# Shaping a minibinder for the antitoxin VapB30

VapB30 is the antitoxin of a toxin–antitoxin pair in Mycobacterium tuberculosis. The site considered here is a helical stretch that mixes nonpolar side chains with arginines, together with the chain that follows it.

Target sequence: MALSIKHPEADRLARALAARTGETLTEAVVTALRERLARETGRARVVPLRDELAAIRHRCAALPVVDNRSAEAILGYDERGLPA

Starting binder, 94 residues: MSLREEIQKKLLILENIAIFAALGGENEKAIPPSPEGREAIKAVKELGIKEALESAKKMFRDDVENDLDASKEIKEELIKEFNKVIDKAYELAQ

This is the structural model for those sequences.
């Protein structure tokens, strides 16, 4: 079964994409749809992961902290907040 | 901002690193538009997925060991659980 889409903006975007990538019109559309579907599938699959991480963070929040006024030195981040 | 709040914000950065990596280091819209989210996206893009996840493990261990007042047993359980979740994030990224 073939897909038929009659939409001026969809046509314009598909042609622009194909022109930039050197793909055929069909290839550009299939690749774009595949990538979009992969992103939506991944989004659903990370929900349990986000819940697990939040639970760990909340368990940490329930523990007493060691008072140290030089938080940057303790946490090992540089001045940009990146791992050192 | 209190020391507790500072620690929580840094843990949020690690959390967002894991999520963004699990999404393949793409799909920035899935990450909260916050300073912690932006830092996480930057880290994954600069280091790459594997390195960012390994860095998150190290930083979580350091945070737990240095900043929390808890028994060694409690700390190791937290670290073990976190490392397992990071391993899941890497599996999803593949």
């Amino acid at each position: 079964m073939a897909l038929s889409i009659k939409h001026p903006e969809a046509d314009r975007l598909a042609r622009a994409l194909a022109a930039r990538t050197g793909e055929t019109l069909t290839e550009a559309v299939v690749t774009a749809l595949r990538e979009r579907l992969a992103r939506e599938t991944g989004r659903a699959r990370v929900v349990p992961l986000r819940d697990e991480l939040a639970a760990i963070r909340h368990r940490c929040a329930a523990l007493p902290v060691v008072d140290n006024r030089s938080a940057e030195a303790i946490l090992g981040y540089d001045e940009r907040g990146l791992p050192a | 901002m209190s020391l507790r709040e500072e620690i929580q914000k840094k843990l949020l950065i690690l959390e967002n690193i894991a999520i963004f990596a699990a999404l393949g280091g793409e799909n920035e819209k899935a990450i909260p538009p916050s300073p912690e989210g932006r830092e996480a996206i930057k880290a994954v893009k600069e280091l790459g997925i594997k390195e960012a996840l390994e860095s998150a493990k190290k930083m979580f261990r350091d945070d737990v060991e240095n900043d929390l007042d808890a028994s060694k047993e409690i700390k190791e359980e937290l670290i073990k659980e976190f490392n397992k979740v990071i391993d899941k994030a890497y599996e999803l990224a593949q």

All structures and binding outcomes here are computed, and none has been measured. Each mutant is made from, and compared with, the best design so far, called the template. Changes are always in the binder.

## Along the target's helix

Binder loop residue N27 only grazes target R39 and R43. Does N27D weaken predicted binding?

No, it is predicted to strengthen it. D27 rests against target R39 and forms a salt bridge with R43. Aspartate is about the size of asparagine, so the benefit probably comes from placing a negative charge beside these arginines. This mutant becomes the template.

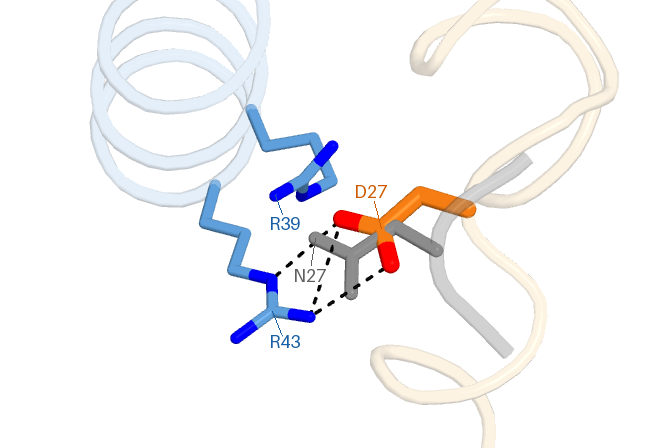
N27D beside target R39 and R43, with the old side chain gray, the new one orange and target residues blue. The close-ups each come from a single predicted structure, whose polar contacts are dashed; the discussion ignores those that don't recur across predictions.

Binder E39, in helix 2, has no steady target contact, while K88, in helix 4, touches target L49 and pairs with E52. Is E39M with K88R predicted to strengthen or weaken binding?

Neither; predicted binding stays about the same, and the template stands. M39 also finds no partner, and R88 repeats the lysine's contacts. One positive side chain seems to serve as well as the other.

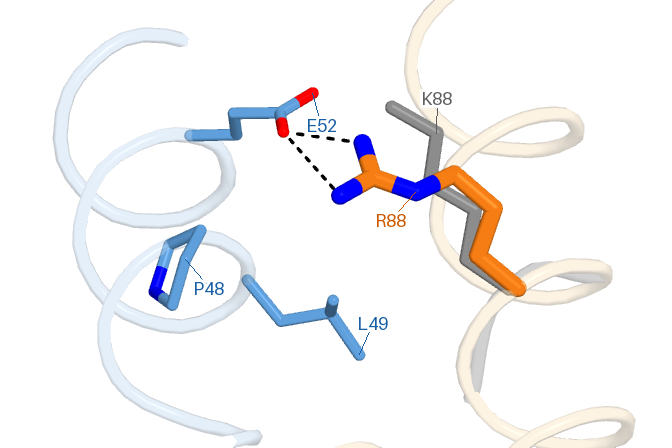
K88R with target P48, L49 and E52.

Binder A18, in helix 1, scarcely reaches target L53, and L78, in helix 4, lies against target R59 and C60. How is modelled binding affected by A18M with L78F?

Hardly at all, so neither is kept. M18 packs against target L49 and L53, and F78 adds target L63. However, binder I19 loses its contacts with those same L49 and L53, so the methionine may merely take over a neighbour's job.

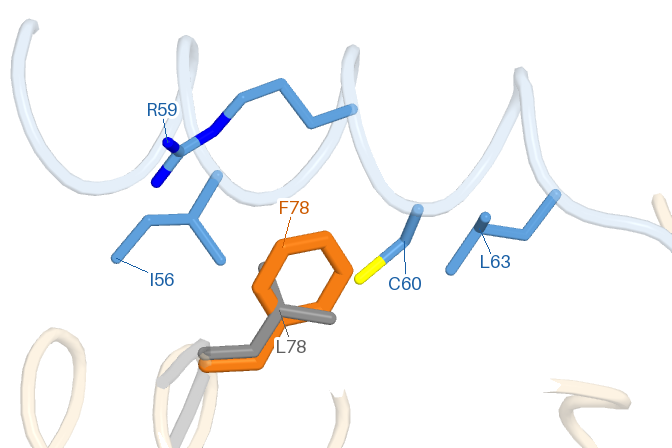
L78F with target I56, R59, C60 and L63.

Binder Q8 and L12, in helix 1, both lean on target R57. Does Q8D with L12D favour or disfavour binding?

It is predicted to do neither, and the template stays. D12 forms a salt bridge with target R57, while D8 nearly loses touch with it. That arginine already pairs with binder E15, which may leave little for another acid to gain.

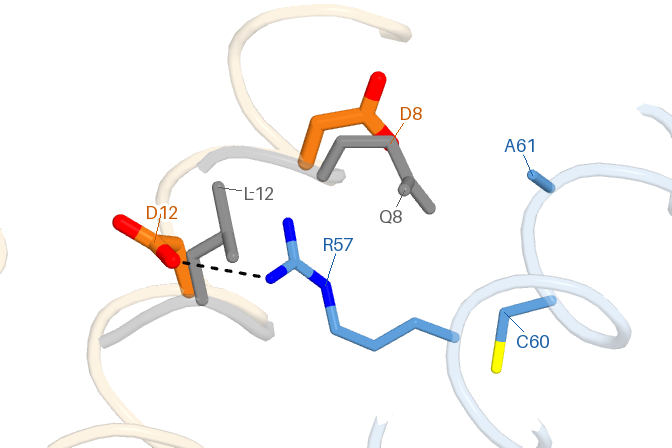
Q8D and L12D with target R57, C60 and A61.

Binder I19, in helix 1, sits among target V46, L49, R50 and L53. Loop residue D69 shares a backbone hydrogen bond with target P64, and L92, in helix 4, touches target R45 and L49. Are I19V, D69I and L92D together bad news for binding?

Yes, predicted binding suffers, and the mutant is dropped. V19 no longer reaches target L49 or L53. D92 gains a salt bridge with target R45 but also loses L49, while I69 keeps the backbone bond and adds target V65 and V66. Binder A30 loses its hydrogen bond to target R50. Poorer coverage of the target's leucines is a plausible cause, though no single change can be blamed.

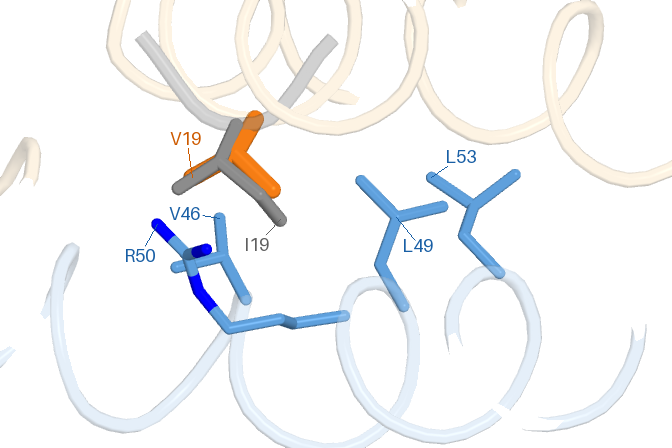
I19V with target V46, L49, R50 and L53.

Binder D63, in helix 3, has no steady partner, D69 holds target P64, and V85, in helix 4, meets target L49, E52 and L53. Which is predicted to bind more strongly, the template or a mutant with D63I, D69K and V85L?

They look equivalent in the prediction, so the template remains. L85 extends to target I56 and K69 to target V66, while I63 stays unengaged. Losses elsewhere, including the bond from binder A30 to target R50, may offset the added packing.

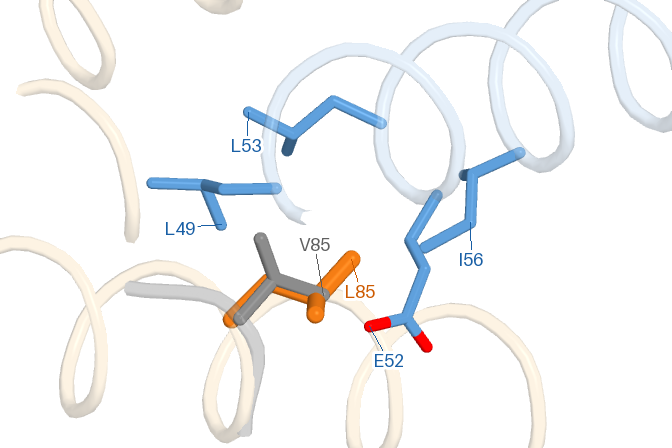
V85L with target L49, E52, L53 and I56.

Binder K88 touches target L49 and bridges to E52. Does K88R alone weaken binding?

No, predicted binding looks unaffected, and the lysine stays. R88 keeps the salt bridge but slips off target L49, suggesting that this bit of packing matters little.

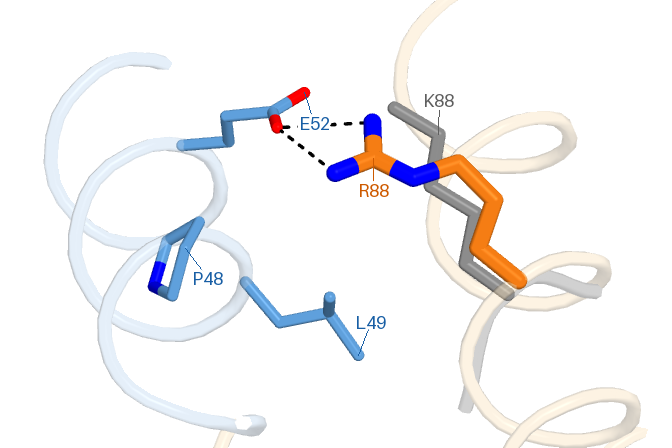
K88R with target P48, L49 and E52.

## Around the ends of the target's helix

Binder L78 lies against target R59 and C60. Is L78W predicted to strengthen or weaken binding?

Neither; the computed binding is much the same, and leucine is retained. Tryptophan keeps both contacts and adds target L63, as phenylalanine does. The position appears to have room for an aromatic ring without needing one.

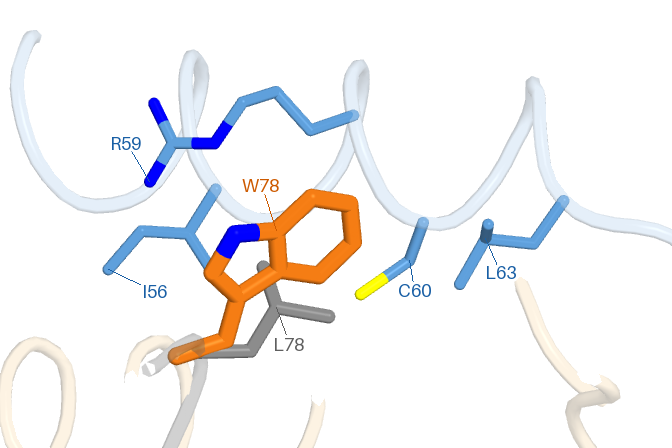
L78W with target I56, R59, C60 and L63.

Binder E39 lacks a steady contact, D69 holds target P64, and K88 meets target L49 and E52. How is binding affected by combining E39M, D69K and K88R?

Predicted binding barely moves, and the template is unchanged. M39 remains unengaged, and R88 keeps only the salt bridge. K69 adds packing with target V65 and V66 and pairs with target D67, but also approaches target R69, so attraction and repulsion may cancel.

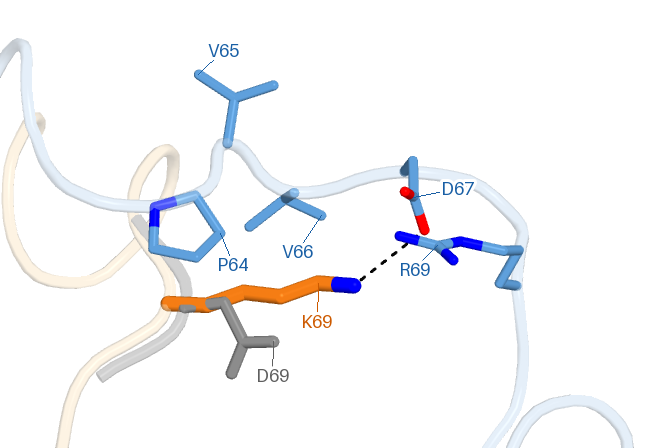
D69K with target P64, V65, V66, D67 and R69.

Binder D69 rests on target P64 and bonds to it backbone to backbone. Does D69K alone favour or disfavour binding?

In the prediction it does neither, so the template keeps D69. The lysine preserves the bond and adds target V65 and V66. A backbone bond needs no particular side-chain charge, which probably explains why reversal is tolerated.

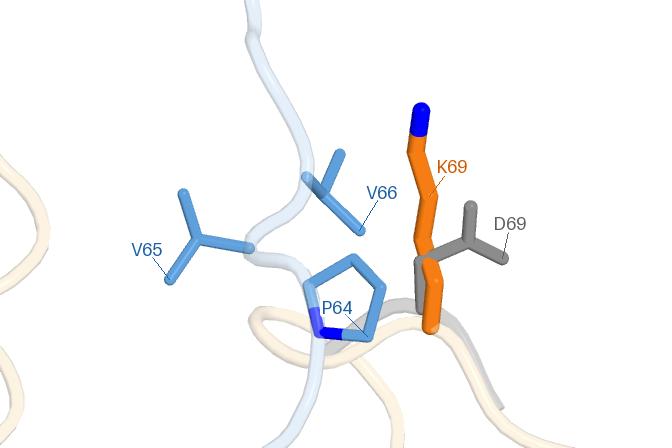
D69K with target P64, V65 and V66.

In binder helix 1, Q8 touches target R57, and L23 covers target G42, R43 and V46. Is Q8V with L23V bad news for binding?

No, the predicted effect is neutral, and neither is carried forward. V8 only brushes target R57 and A61, and V23 retains just target V46. The contacts surrendered by these shorter side chains seem to contribute little.

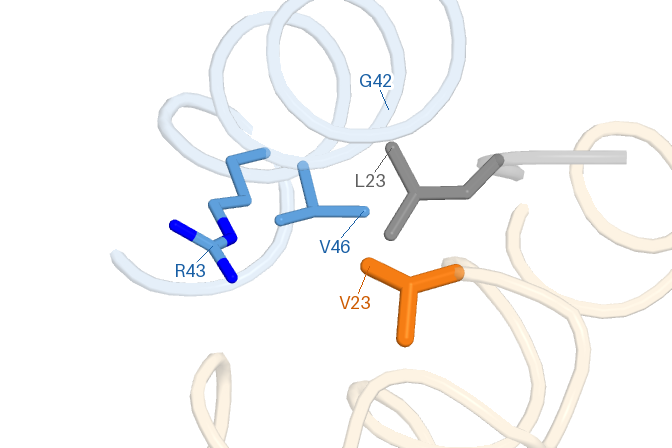
L23V with target G42, R43 and V46.

Binder loop residue A70 rests on target L63, which binder I74, in helix 4, only skims. Which is expected to bind more strongly, the template or A70S with I74E?

Neither has a predicted edge, so the template holds. S70 and E74 both contact target L63. Polar groups may be tolerated because this margin remains open to water.

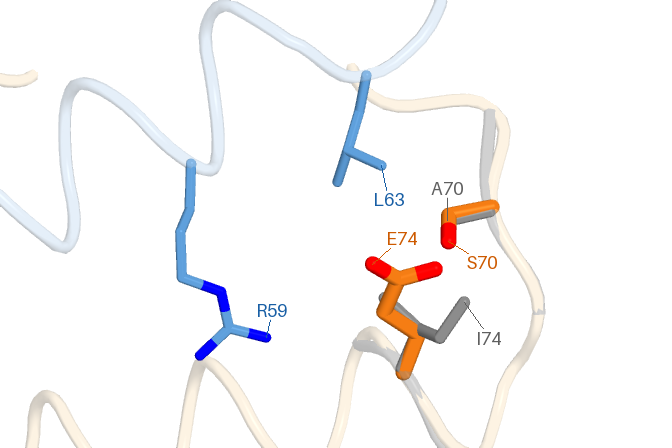
A70S and I74E with target R59 and L63.

## The target's tail and the helix before it

Binder E6, in helix 1, and E39 have no steady target contacts, while D69 holds target P64. Do E6A, E39M and D69K together weaken binding?

No, they are predicted to strengthen it, and all three enter the template. A6 nestles against target A71, I74 and L75, M39 meets target Y77 and P83, and K69 keeps its hold on P64. Binder M1 and L3 also gain contacts with target L75 and S70, respectively.

Replacing the glutamates plausibly offers a nonpolar surface on which the target's tail can settle. E39M and D69K bring no gain in the earlier mutants, which points toward E6A, but it is never tried alone and may depend on its companions.

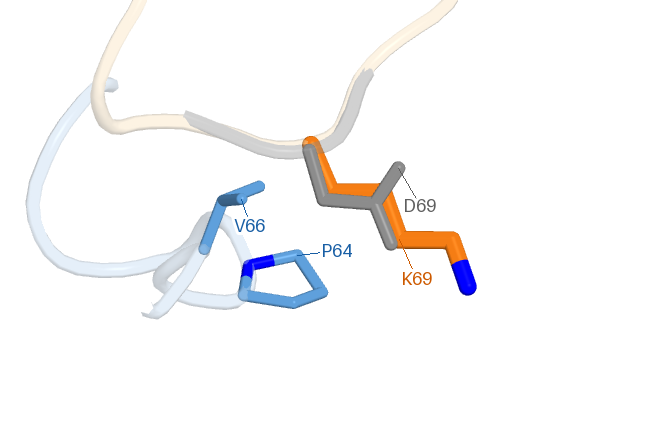
D69K with target P64 and V66, the old binder overlaid on the new pose.

In this template, binder K88 still touches target L49 and pairs with E52. Is K88R now predicted to strengthen or weaken binding?

Neither; predicted binding stays level, and K88 remains. Arginine keeps the salt bridge and loses target L49. The two basic residues again appear interchangeable.

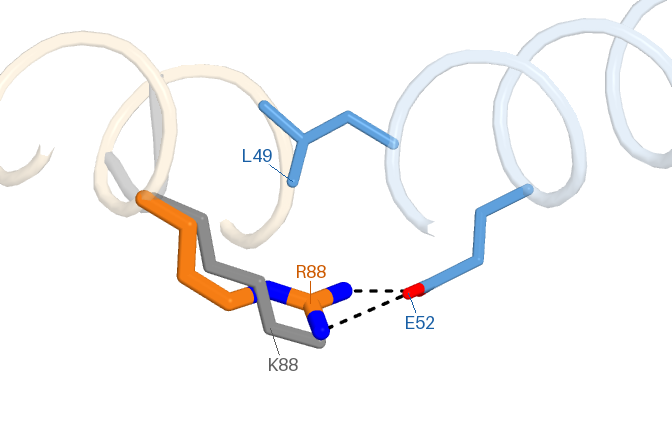
K88R with target L49 and E52.

Binder R4, in helix 1, hydrogen-bonds to the backbone of target A61 and L63 and touches V65. Binder A89, in helix 4, grazes target L49. How is binding affected by R4K with A89G?

Very little, by the prediction, and neither is kept. K4 holds target A61 and V65 but loses the bond to L63, while G89 stays marginal. Lysine offers fewer hydrogen-bond donors and glycine tends to loosen helices, so the contacts do not readily explain this tolerance.

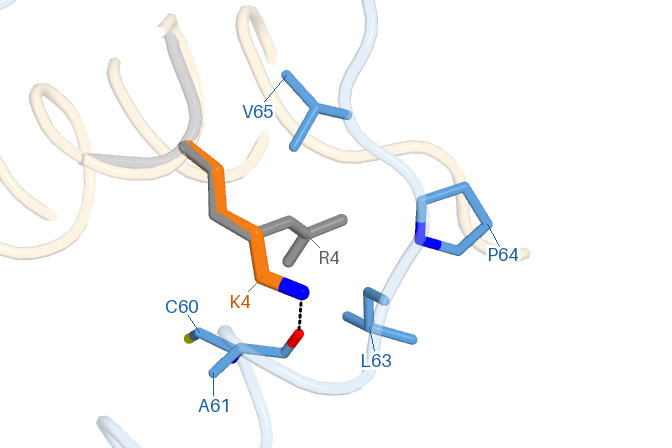
R4K with target C60, A61, L63, P64 and V65.

Binder D63 now forms a salt bridge with target R69, and V85 meets target L49, E52 and L53. Which is predicted to bind more strongly, the template or D63I with V85L?

The mutant is predicted to be slightly stronger and becomes the template. I63 gives up the salt bridge, L85 adds target I56, and binder K10 and A43 gain contacts with target L75 and P83, respectively. L85 also reaches I56 in the earlier neutral mutant containing this pair, so the small benefit may depend on the tail being engaged. Neither change can be credited alone.

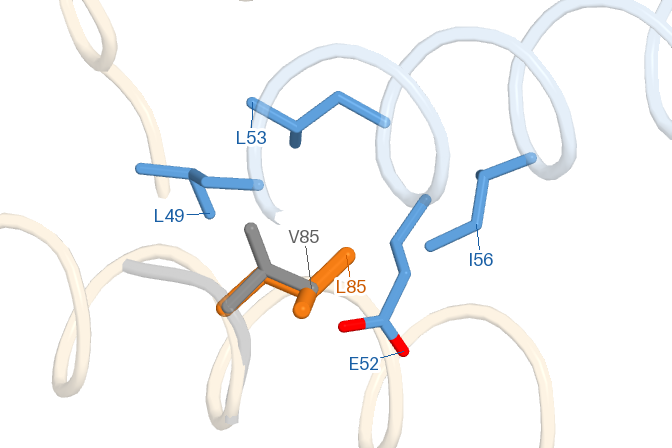
V85L with target L49, E52, L53 and I56.

## The whole interface

The best design overall carries E6A, N27D, E39M, D63I, D69K and V85L. Its predicted binding ranks far above that of the start, and its interface is modelled with confidence.

Final sequence: MSLREAIQKKLLILENIAIFAALGGEDEKAIPPSPEGRMAIKAVKELGIKEALESAKKMFRDIVENDLKASKEIKEELIKEFNKLIDKAYELAQ

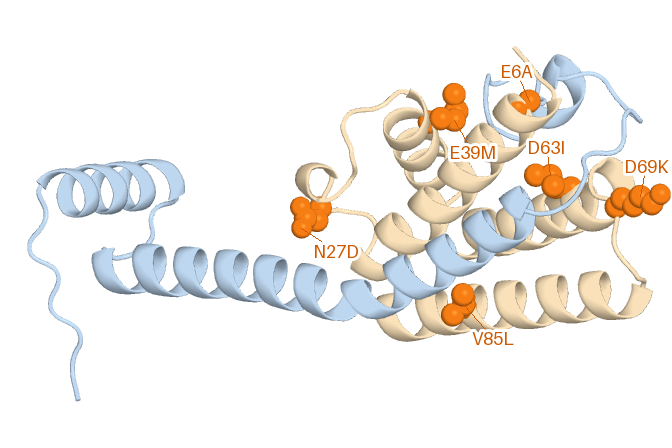
The final complex, with the target pale blue, the binder pale orange and side chains that differ from the start as orange spheres.

The predictions favour a nonpolar binder face over target L49, L53, I56 and C60, supplied by binder L11, I19, F60, F82 and L85. Acids flank it: binder D27 pairs with target R43, E15 with target R57, and E77 and E81 with target R59. Of these, only D27 is tested in isolation.

For the target's tail, they favour a small nonpolar residue at binder position 6 together with a longer one at 39. Binder positions 67 and 69 hold the target's loop through backbone bonds. Position 69 accepts either charge, 78 accepts leucine or an aromatic ring, and 88 accepts lysine or arginine.

Extra bulk or charge on already covered surface generally brings no predicted gain. The combination to avoid is I19V, D69I and L92D, probably because it uncovers the leucines of the target's helix.